# Designing an antibody Fv against bacterial ThiS

The target is ThiS, a small bacterial protein of thiamine biosynthesis. The site poses a mixed chemical problem: small aliphatic side chains on short strands lie among polar loops, a short helix and a glycine-rich tail. A binder has to cover the nonpolar surface without leaving buried polar groups short of partners.

Target sequence: MNLIINGENKSFQAEQLTIREMLGHLDITQRKGVAVALNNAVIPQSQWEKHAVADGDHVEVIRATQGG

Starting Fv: VH: QVQLVQSGAEVKKPGASVKVSCKVSGYTSTVAGVHWVRQAPGKGLEWMGGFSIFLDEIIYAQKFQGRVTMTEDTSTDTAYMELSSLRSEDTAVYYCATLLLSSGLGLYFDPWGQGTLVTVSS VL: QSVVTQPPSVSAAPGQKVTISCSGSSSNIGEDGVSWYQQLPGTAPKLLIYDNNKRPSGIPDRFSGSKSGTSATLGITGLQTGDEADYYCGTLDYKTFYWVFGGGTKLTVL

Nothing here is measured: the structures are computed, and each effect on binding is a model's judgement of the interface. Numbering is sequential along each chain rather than by an antibody scheme. Each variant is built on the best design so far, initially the starting Fv, which the model cannot reliably place on ThiS.

Variant 1. Upon heavy-chain S103Y and light-chain E31H, the complex is predicted to form about as readily. The tyrosine, in CDR-H3, lies against target N40 and hydrogen-bonds to it, while the histidine, in CDR-L1, only grazes the target's tail from R63 to G67. These contacts bring no clear gain, and the starting design stays.

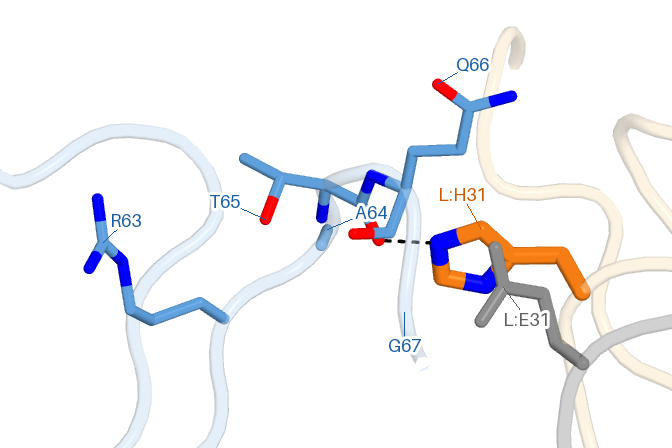
Light-chain E31H beside target R63 to G67, with the old side chain gray, the new one orange and the target's residues blue, as in all the close-ups. In every panel, a dashed line is a polar contact in that particular model; the description keeps to bonds found in a majority of the models.

Variant 2. It would seem that heavy-chain L55D/L99F with light-chain Y94L leaves predicted affinity lower. The changes fall in CDR-H2, CDR-H3 and CDR-L3, respectively. Neither parent nor variant docks convincingly, so there are no contacts to explain the drop.

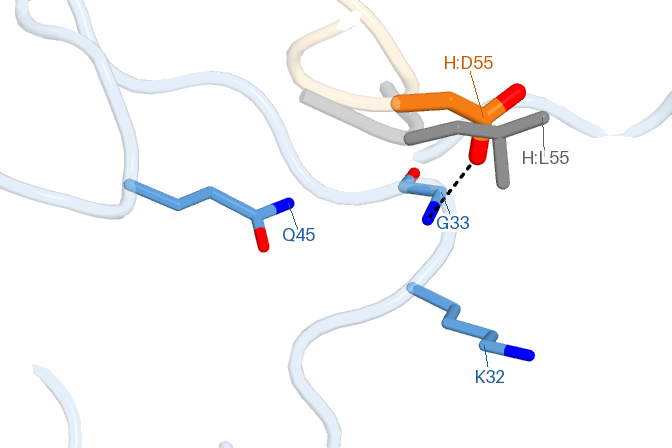
Heavy-chain L55D with target K32, G33 and Q45.

Variant 3. Against the target, heavy-chain T30V/L55P/S103R makes for a worse binder in the model. It removes a hydroxyl from CDR-H1, constrains the CDR-H2 backbone and adds a positive charge to CDR-H3. The placement remains uncertain, leaving the cause open.

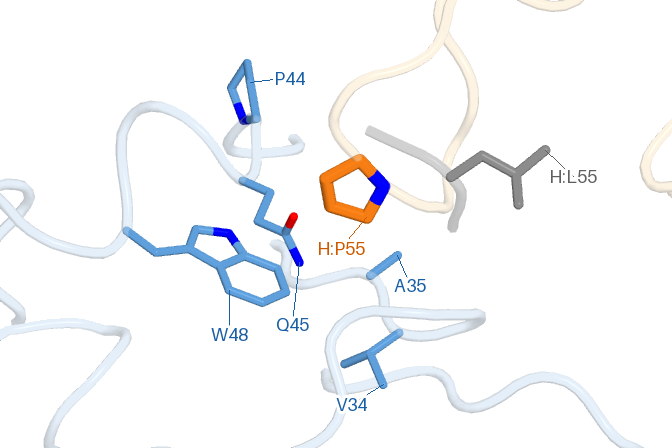
Heavy-chain L55P near target V34, A35, P44, Q45 and W48, with the old binder laid onto the new pose.

Variant 4. Against the best design so far, heavy-chain L101I/L105G with light-chain Y94L likely wins on predicted binding. A defined complex emerges, in which heavy-chain I101 rests on target A37, N40 and V42, a largely aliphatic patch that plausibly suits isoleucine. Heavy-chain G105 just reaches target E60 and I62, and light-chain L94 brushes target A64 and T65. The gain belongs to the set, and all three changes are carried forward.

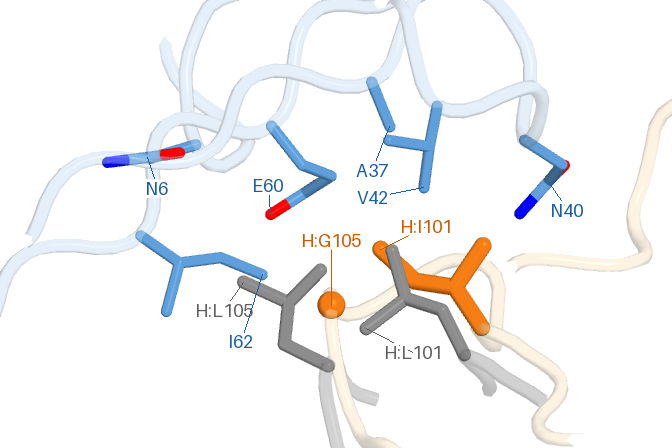
Heavy-chain L101I/L105G with target N6, A37, N40, V42, E60 and I62.

Variant 5. In the event of heavy-chain S29I/G105W, modelled affinity will probably decrease. In the parent, S29 skims the target's N40 to V42 loop and G105 sits lightly by target E60 and I62. With larger side chains at both, the model loses track of the binding mode, possibly through crowding.

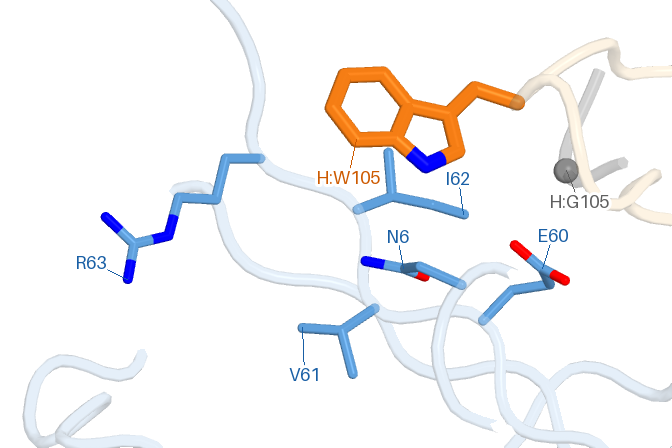
Heavy-chain G105W with target N6, E60, V61, I62 and R63.

Variant 6. In the computational screen, heavy-chain F54L with light-chain L94I is predicted to leave binding about unchanged. Leucine keeps the phenylalanine's backbone hydrogen bonds to target G33 and Q45 and still covers G33 and I62, trading A35 for V34. An aromatic ring therefore seems dispensable here. Light-chain I94 settles against target A64, while heavy-chain I101 and S102 let go of target N40 and other contacts form with Q45 and I62. Neither change is kept.

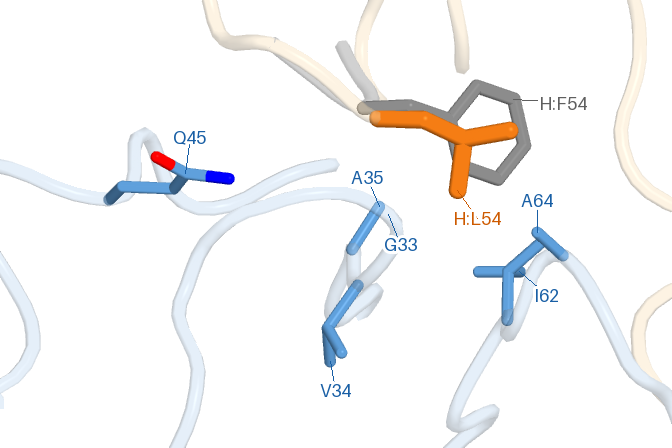
Heavy-chain F54L among target G33, V34, A35, Q45, I62 and A64.

Variant 7. Upon heavy-chain T30S/I53L/L55Y, the complex is predicted to form less readily. The original residues lean on the target: T30 on N40, I53 on A35 and V42, and L55 on K32. The variant has no dependable placement. Losing a methyl, moving a branch and adding a ring could each spoil a close fit.

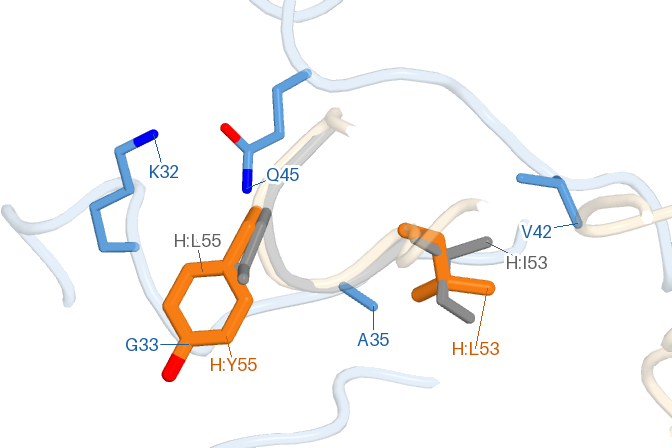
Heavy-chain I53L/L55Y with target K32, G33, A35, V42 and Q45.

Variant 8. It would seem that heavy-chain S29P/I53V leaves computed affinity lower. The docking again becomes uncertain. Valine may be too short to cover target A35 and V42 as isoleucine does, though proline could also distort CDR-H1 where it passes the target's N40 to V42 loop.

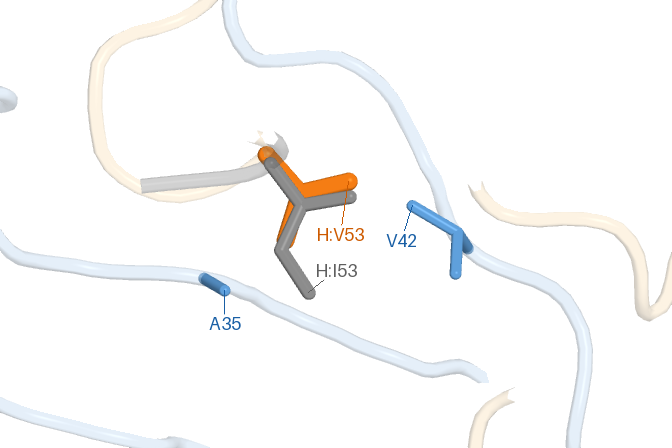
Heavy-chain I53V beside target A35 and V42.

Variant 9. Against the target, heavy-chain G105L with light-chain D32G makes for an essentially unchanged binder in the model. The restored leucine lies on target I62 and A64, where glycine makes little contact, but heavy-chain I101 and S102 lose their hold on target N40. These effects may cancel. Light-chain position 32 stays clear of the target, and neither change is kept. Evidently position 105 can accept some bulk.

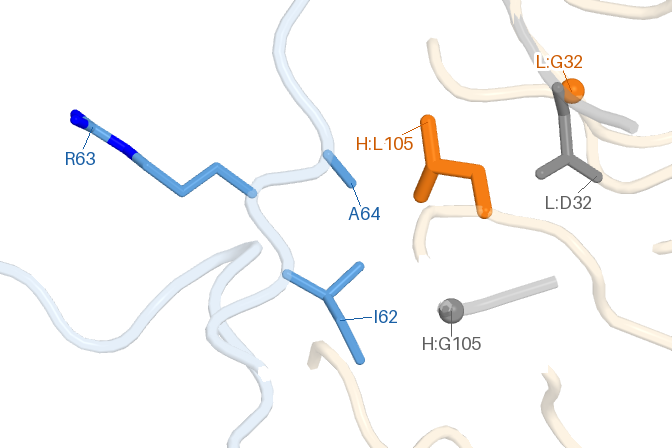
Heavy-chain G105L and light-chain D32G with target I62, R63 and A64, the old binder laid onto the new pose.

Variant 10. Against the best design so far, heavy-chain S29L/A32L likely loses on predicted binding, and by a wide margin. In the parent, A32 sits directly against target V42, and S29 just meets the same loop. Two leucines may need more room than this side of CDR-H1 has, and no credible complex remains.

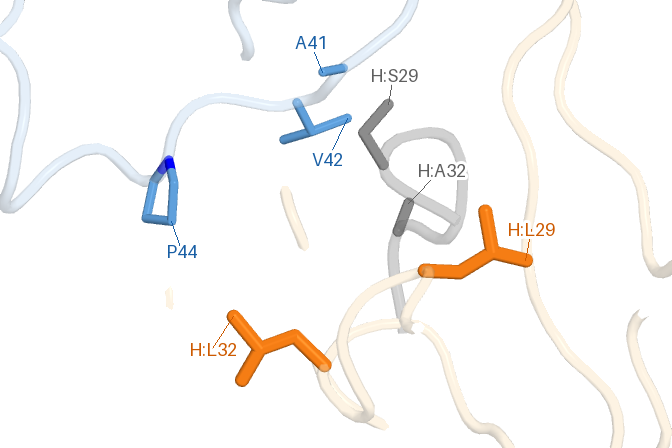
Heavy-chain S29L/A32L near target A41, V42 and P44, with the variant laid onto the earlier design's pose.

Variant 11. In the event of heavy-chain S29N/G104A, modelled affinity will probably fall steeply. The parent's S29 only skims the target, as does G104 at target E60, yet the variant cannot be placed reliably. Such light contacts do not explain the loss. CDR-H3 may need the backbone freedom of glycine at 104, or position 29 may tolerate little beyond serine.

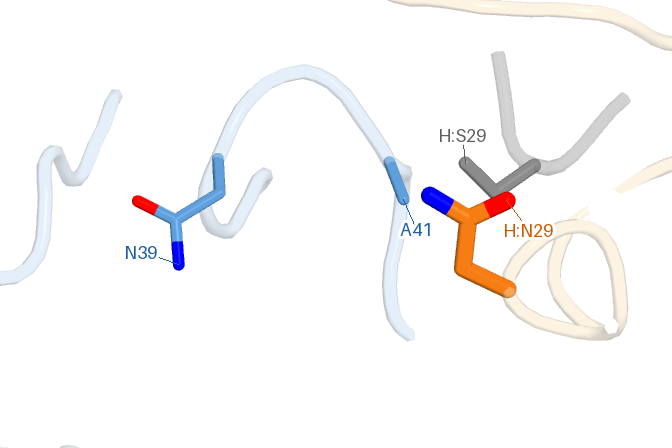
Heavy-chain S29N with target N39 and A41.

Variant 12. In the computational screen, heavy-chain S102W/G105W is predicted to weaken binding greatly. The parent's S102 makes a backbone hydrogen bond to target N40, and G105 lies near target E60 and I62. Two indole rings may push CDR-H3 off this surface, since the binding mode is no longer defined.

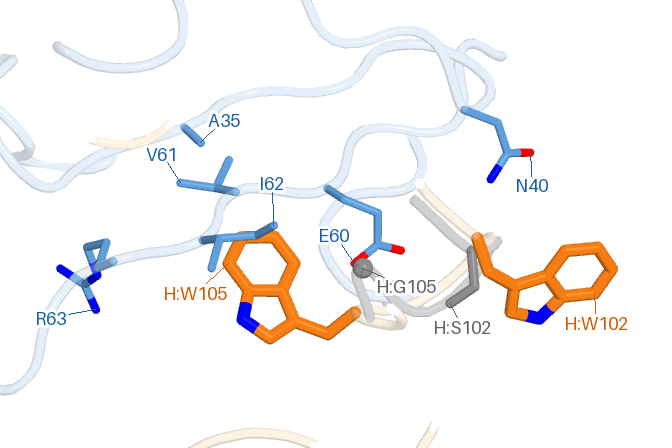
Heavy-chain S102W/G105W near target A35, N40 and E60 to R63, with the variant laid onto the earlier design's pose.

Variant 13. Upon heavy-chain L55Q/D56Q and light-chain E31Y, the complex is predicted to form far less readily. In the parent, heavy-chain L55 touches target K32, and D56 rests on target Q45 while hydrogen-bonding to the S46 backbone. Light-chain E31 lies against target T65 and hydrogen-bonds to it. The variant has no settled placement. Losing both carboxylates, which are good hydrogen-bond acceptors, is a plausible cause.

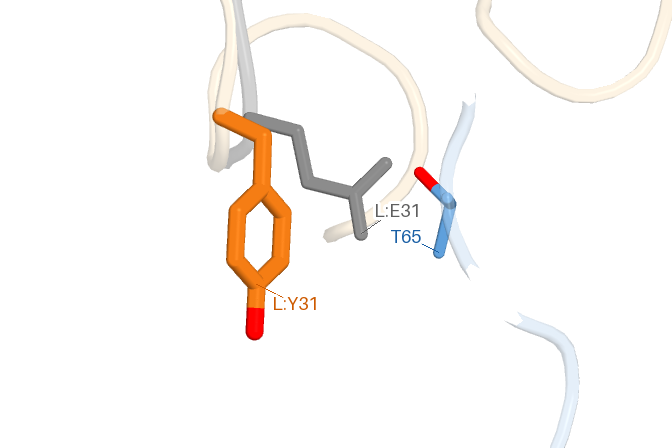
Light-chain E31Y beside target T65, with the variant laid onto the earlier design's pose.

Variant 14. It would seem that heavy-chain V31F with light-chain D32A leaves predicted affinity higher. Neither position touches the target consistently, before or after, and heavy-chain I101 and S102 even lose contact with target N40. The contacts do not account for the gain, which may come indirectly through loop shape. Both changes are carried forward.

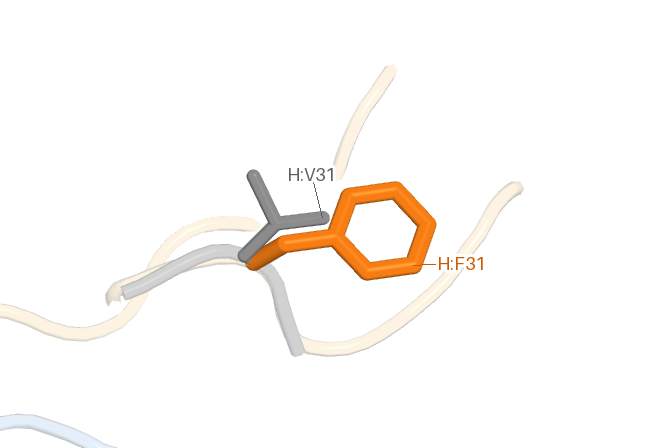
Heavy-chain V31F, with no target residue close enough to be drawn.

Variant 15. Against the target, heavy-chain F54Y/G105I with light-chain L94S makes for a worse binder in the model. In the parent, heavy-chain F54 covers target G33, A35 and I62, G105 grazes target E60 and I62, and light-chain L94 now rests on target T65, joined to it backbone to backbone. The variant docks uncertainly. Hydroxyls may suit positions 54 and 94 poorly, though the branched residue at 105 could also be responsible.

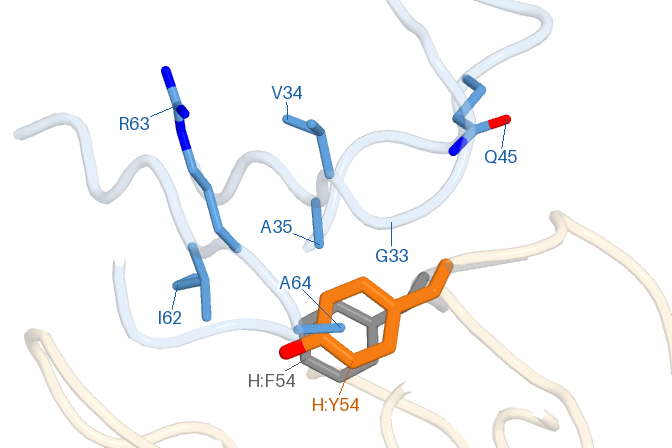
Heavy-chain F54Y among target G33, V34, A35, Q45, I62, R63 and A64.

Variant 16. Against the best design so far, light-chain L94V/K95R likely loses on predicted binding. Valine touches target A64 and T65 but lacks the leucine's backbone hydrogen bond to T65, and arginine gives up the lysine's faint contact with target T65, G67 and G68. The Fv shifts, bringing heavy-chain F54 against target V34, R63 and A64, which apparently does not offset the looser hold on the tail.

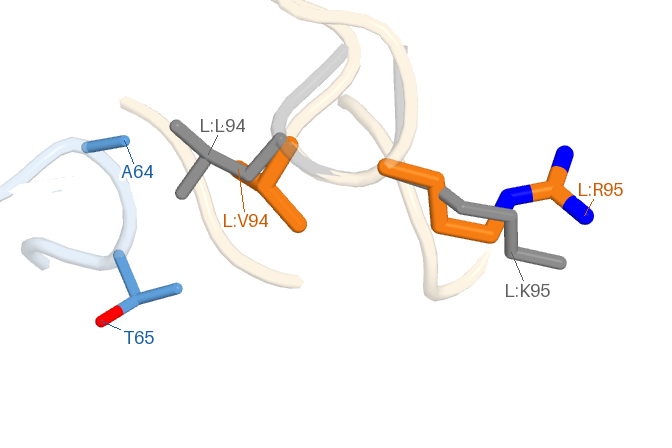
Light-chain L94V/K95R with target A64 and T65, the old binder laid onto the new pose.

Variant 17. In the event of heavy-chain F54L/L55M/S103D, modelled affinity will probably decrease. Leucine at 54 retains the phenylalanine's contacts and adds target V34, while methionine still meets target K32. Aspartate hydrogen-bonds to target N40, which serine only brushes. These contacts offer no reason for a loss, although the new charge might be unwelcome near target E60.

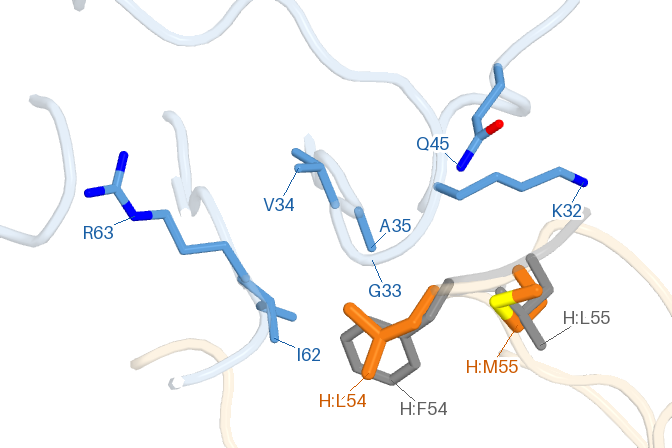
Heavy-chain F54L/L55M with target K32 to A35, Q45, I62 and R63.

Variant 18. In the computational screen, heavy-chain S52N/L55D is predicted to strengthen binding greatly. Position 52 has no lasting target contact as either residue, and position 55 leaves target K32 to graze Q45, with no salt bridge evident. The Fv shifts: heavy-chain F51 gains target P44 and F54 gains V34 and R63, while light-chain E31 and F97 release target T65 and G33, respectively. The pair may help by reseating CDR-H2, and both changes are kept. L55D also appears in the weaker variant 2, so its value may depend on context.

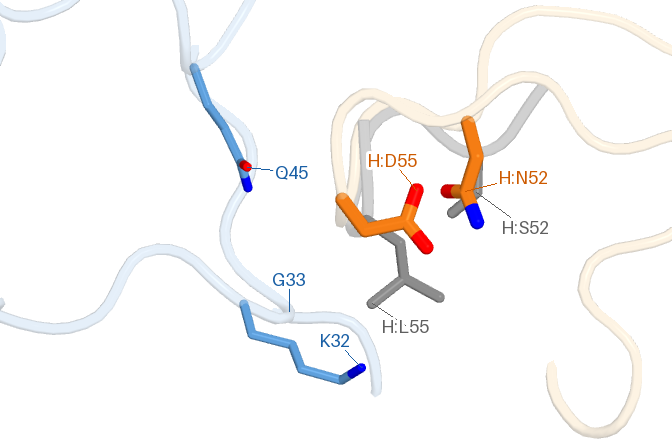
Heavy-chain S52N/L55D with target K32, G33 and Q45.

Variant 18 is the best design overall, carrying heavy-chain V31F/S52N/L55D/L101I/L105G and light-chain D32A/Y94L. It is predicted to bind far better than the start, with moderate confidence in the modelled interface.

Final Fv: VH: QVQLVQSGAEVKKPGASVKVSCKVSGYTSTFAGVHWVRQAPGKGLEWMGGFNIFDDEIIYAQKFQGRVTMTEDTSTDTAYMELSSLRSEDTAVYYCATLLISSGGGLYFDPWGQGTLVTVSS VL: QSVVTQPPSVSAAPGQKVTISCSGSSSNIGEAGVSWYQQLPGTAPKLLIYDNNKRPSGIPDRFSGSKSGTSATLGITGLQTGDEADYYCGTLDLKTFYWVFGGGTKLTVL

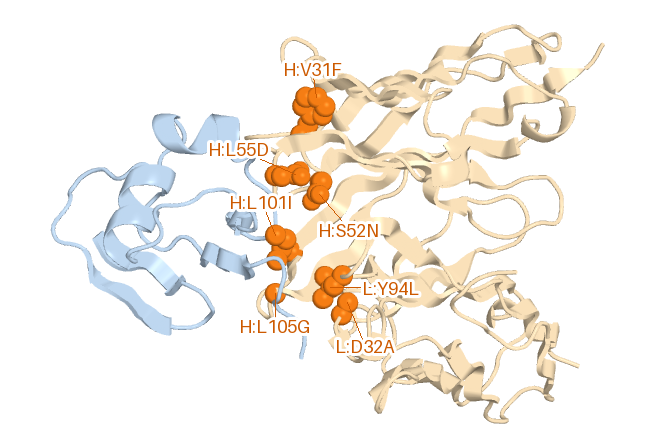
The whole final complex, with the target pale blue, the binder pale orange and the side chains that differ from the start as orange spheres.

For this target, the predictions favor a hydrophobic heavy-chain core edged with backbone hydrogen bonds. Position 54 suits phenylalanine, with leucine apparently tolerated, covering target G33 to A35 and I62 to A64 while its backbone bonds to G33 and Q45. Isoleucine suits position 53, on target A35 and V42, and position 101, on target A37, V42, E60 and I62 with backbone bonds to N40. Heavy-chain D56 supplies an acceptor for the backbone of target Q45 and S46. At the rim, heavy-chain T30 meets target I43, heavy-chain A32 and F51 meet P44, and light-chain E31 and F97 meet G67 and A64, respectively.

The predictions also favor the heavy-chain N52/D55 pair, and heavy-chain F31 with light-chain A32, although these make little direct contact. They argue against enlarging heavy-chain S29 or A32, replacing I53 or G104, putting tryptophan at 102 or 105, and removing the carboxylates of heavy-chain D56 and light-chain E31. Every change is tested in company, so these cautions apply most firmly to the combinations tried.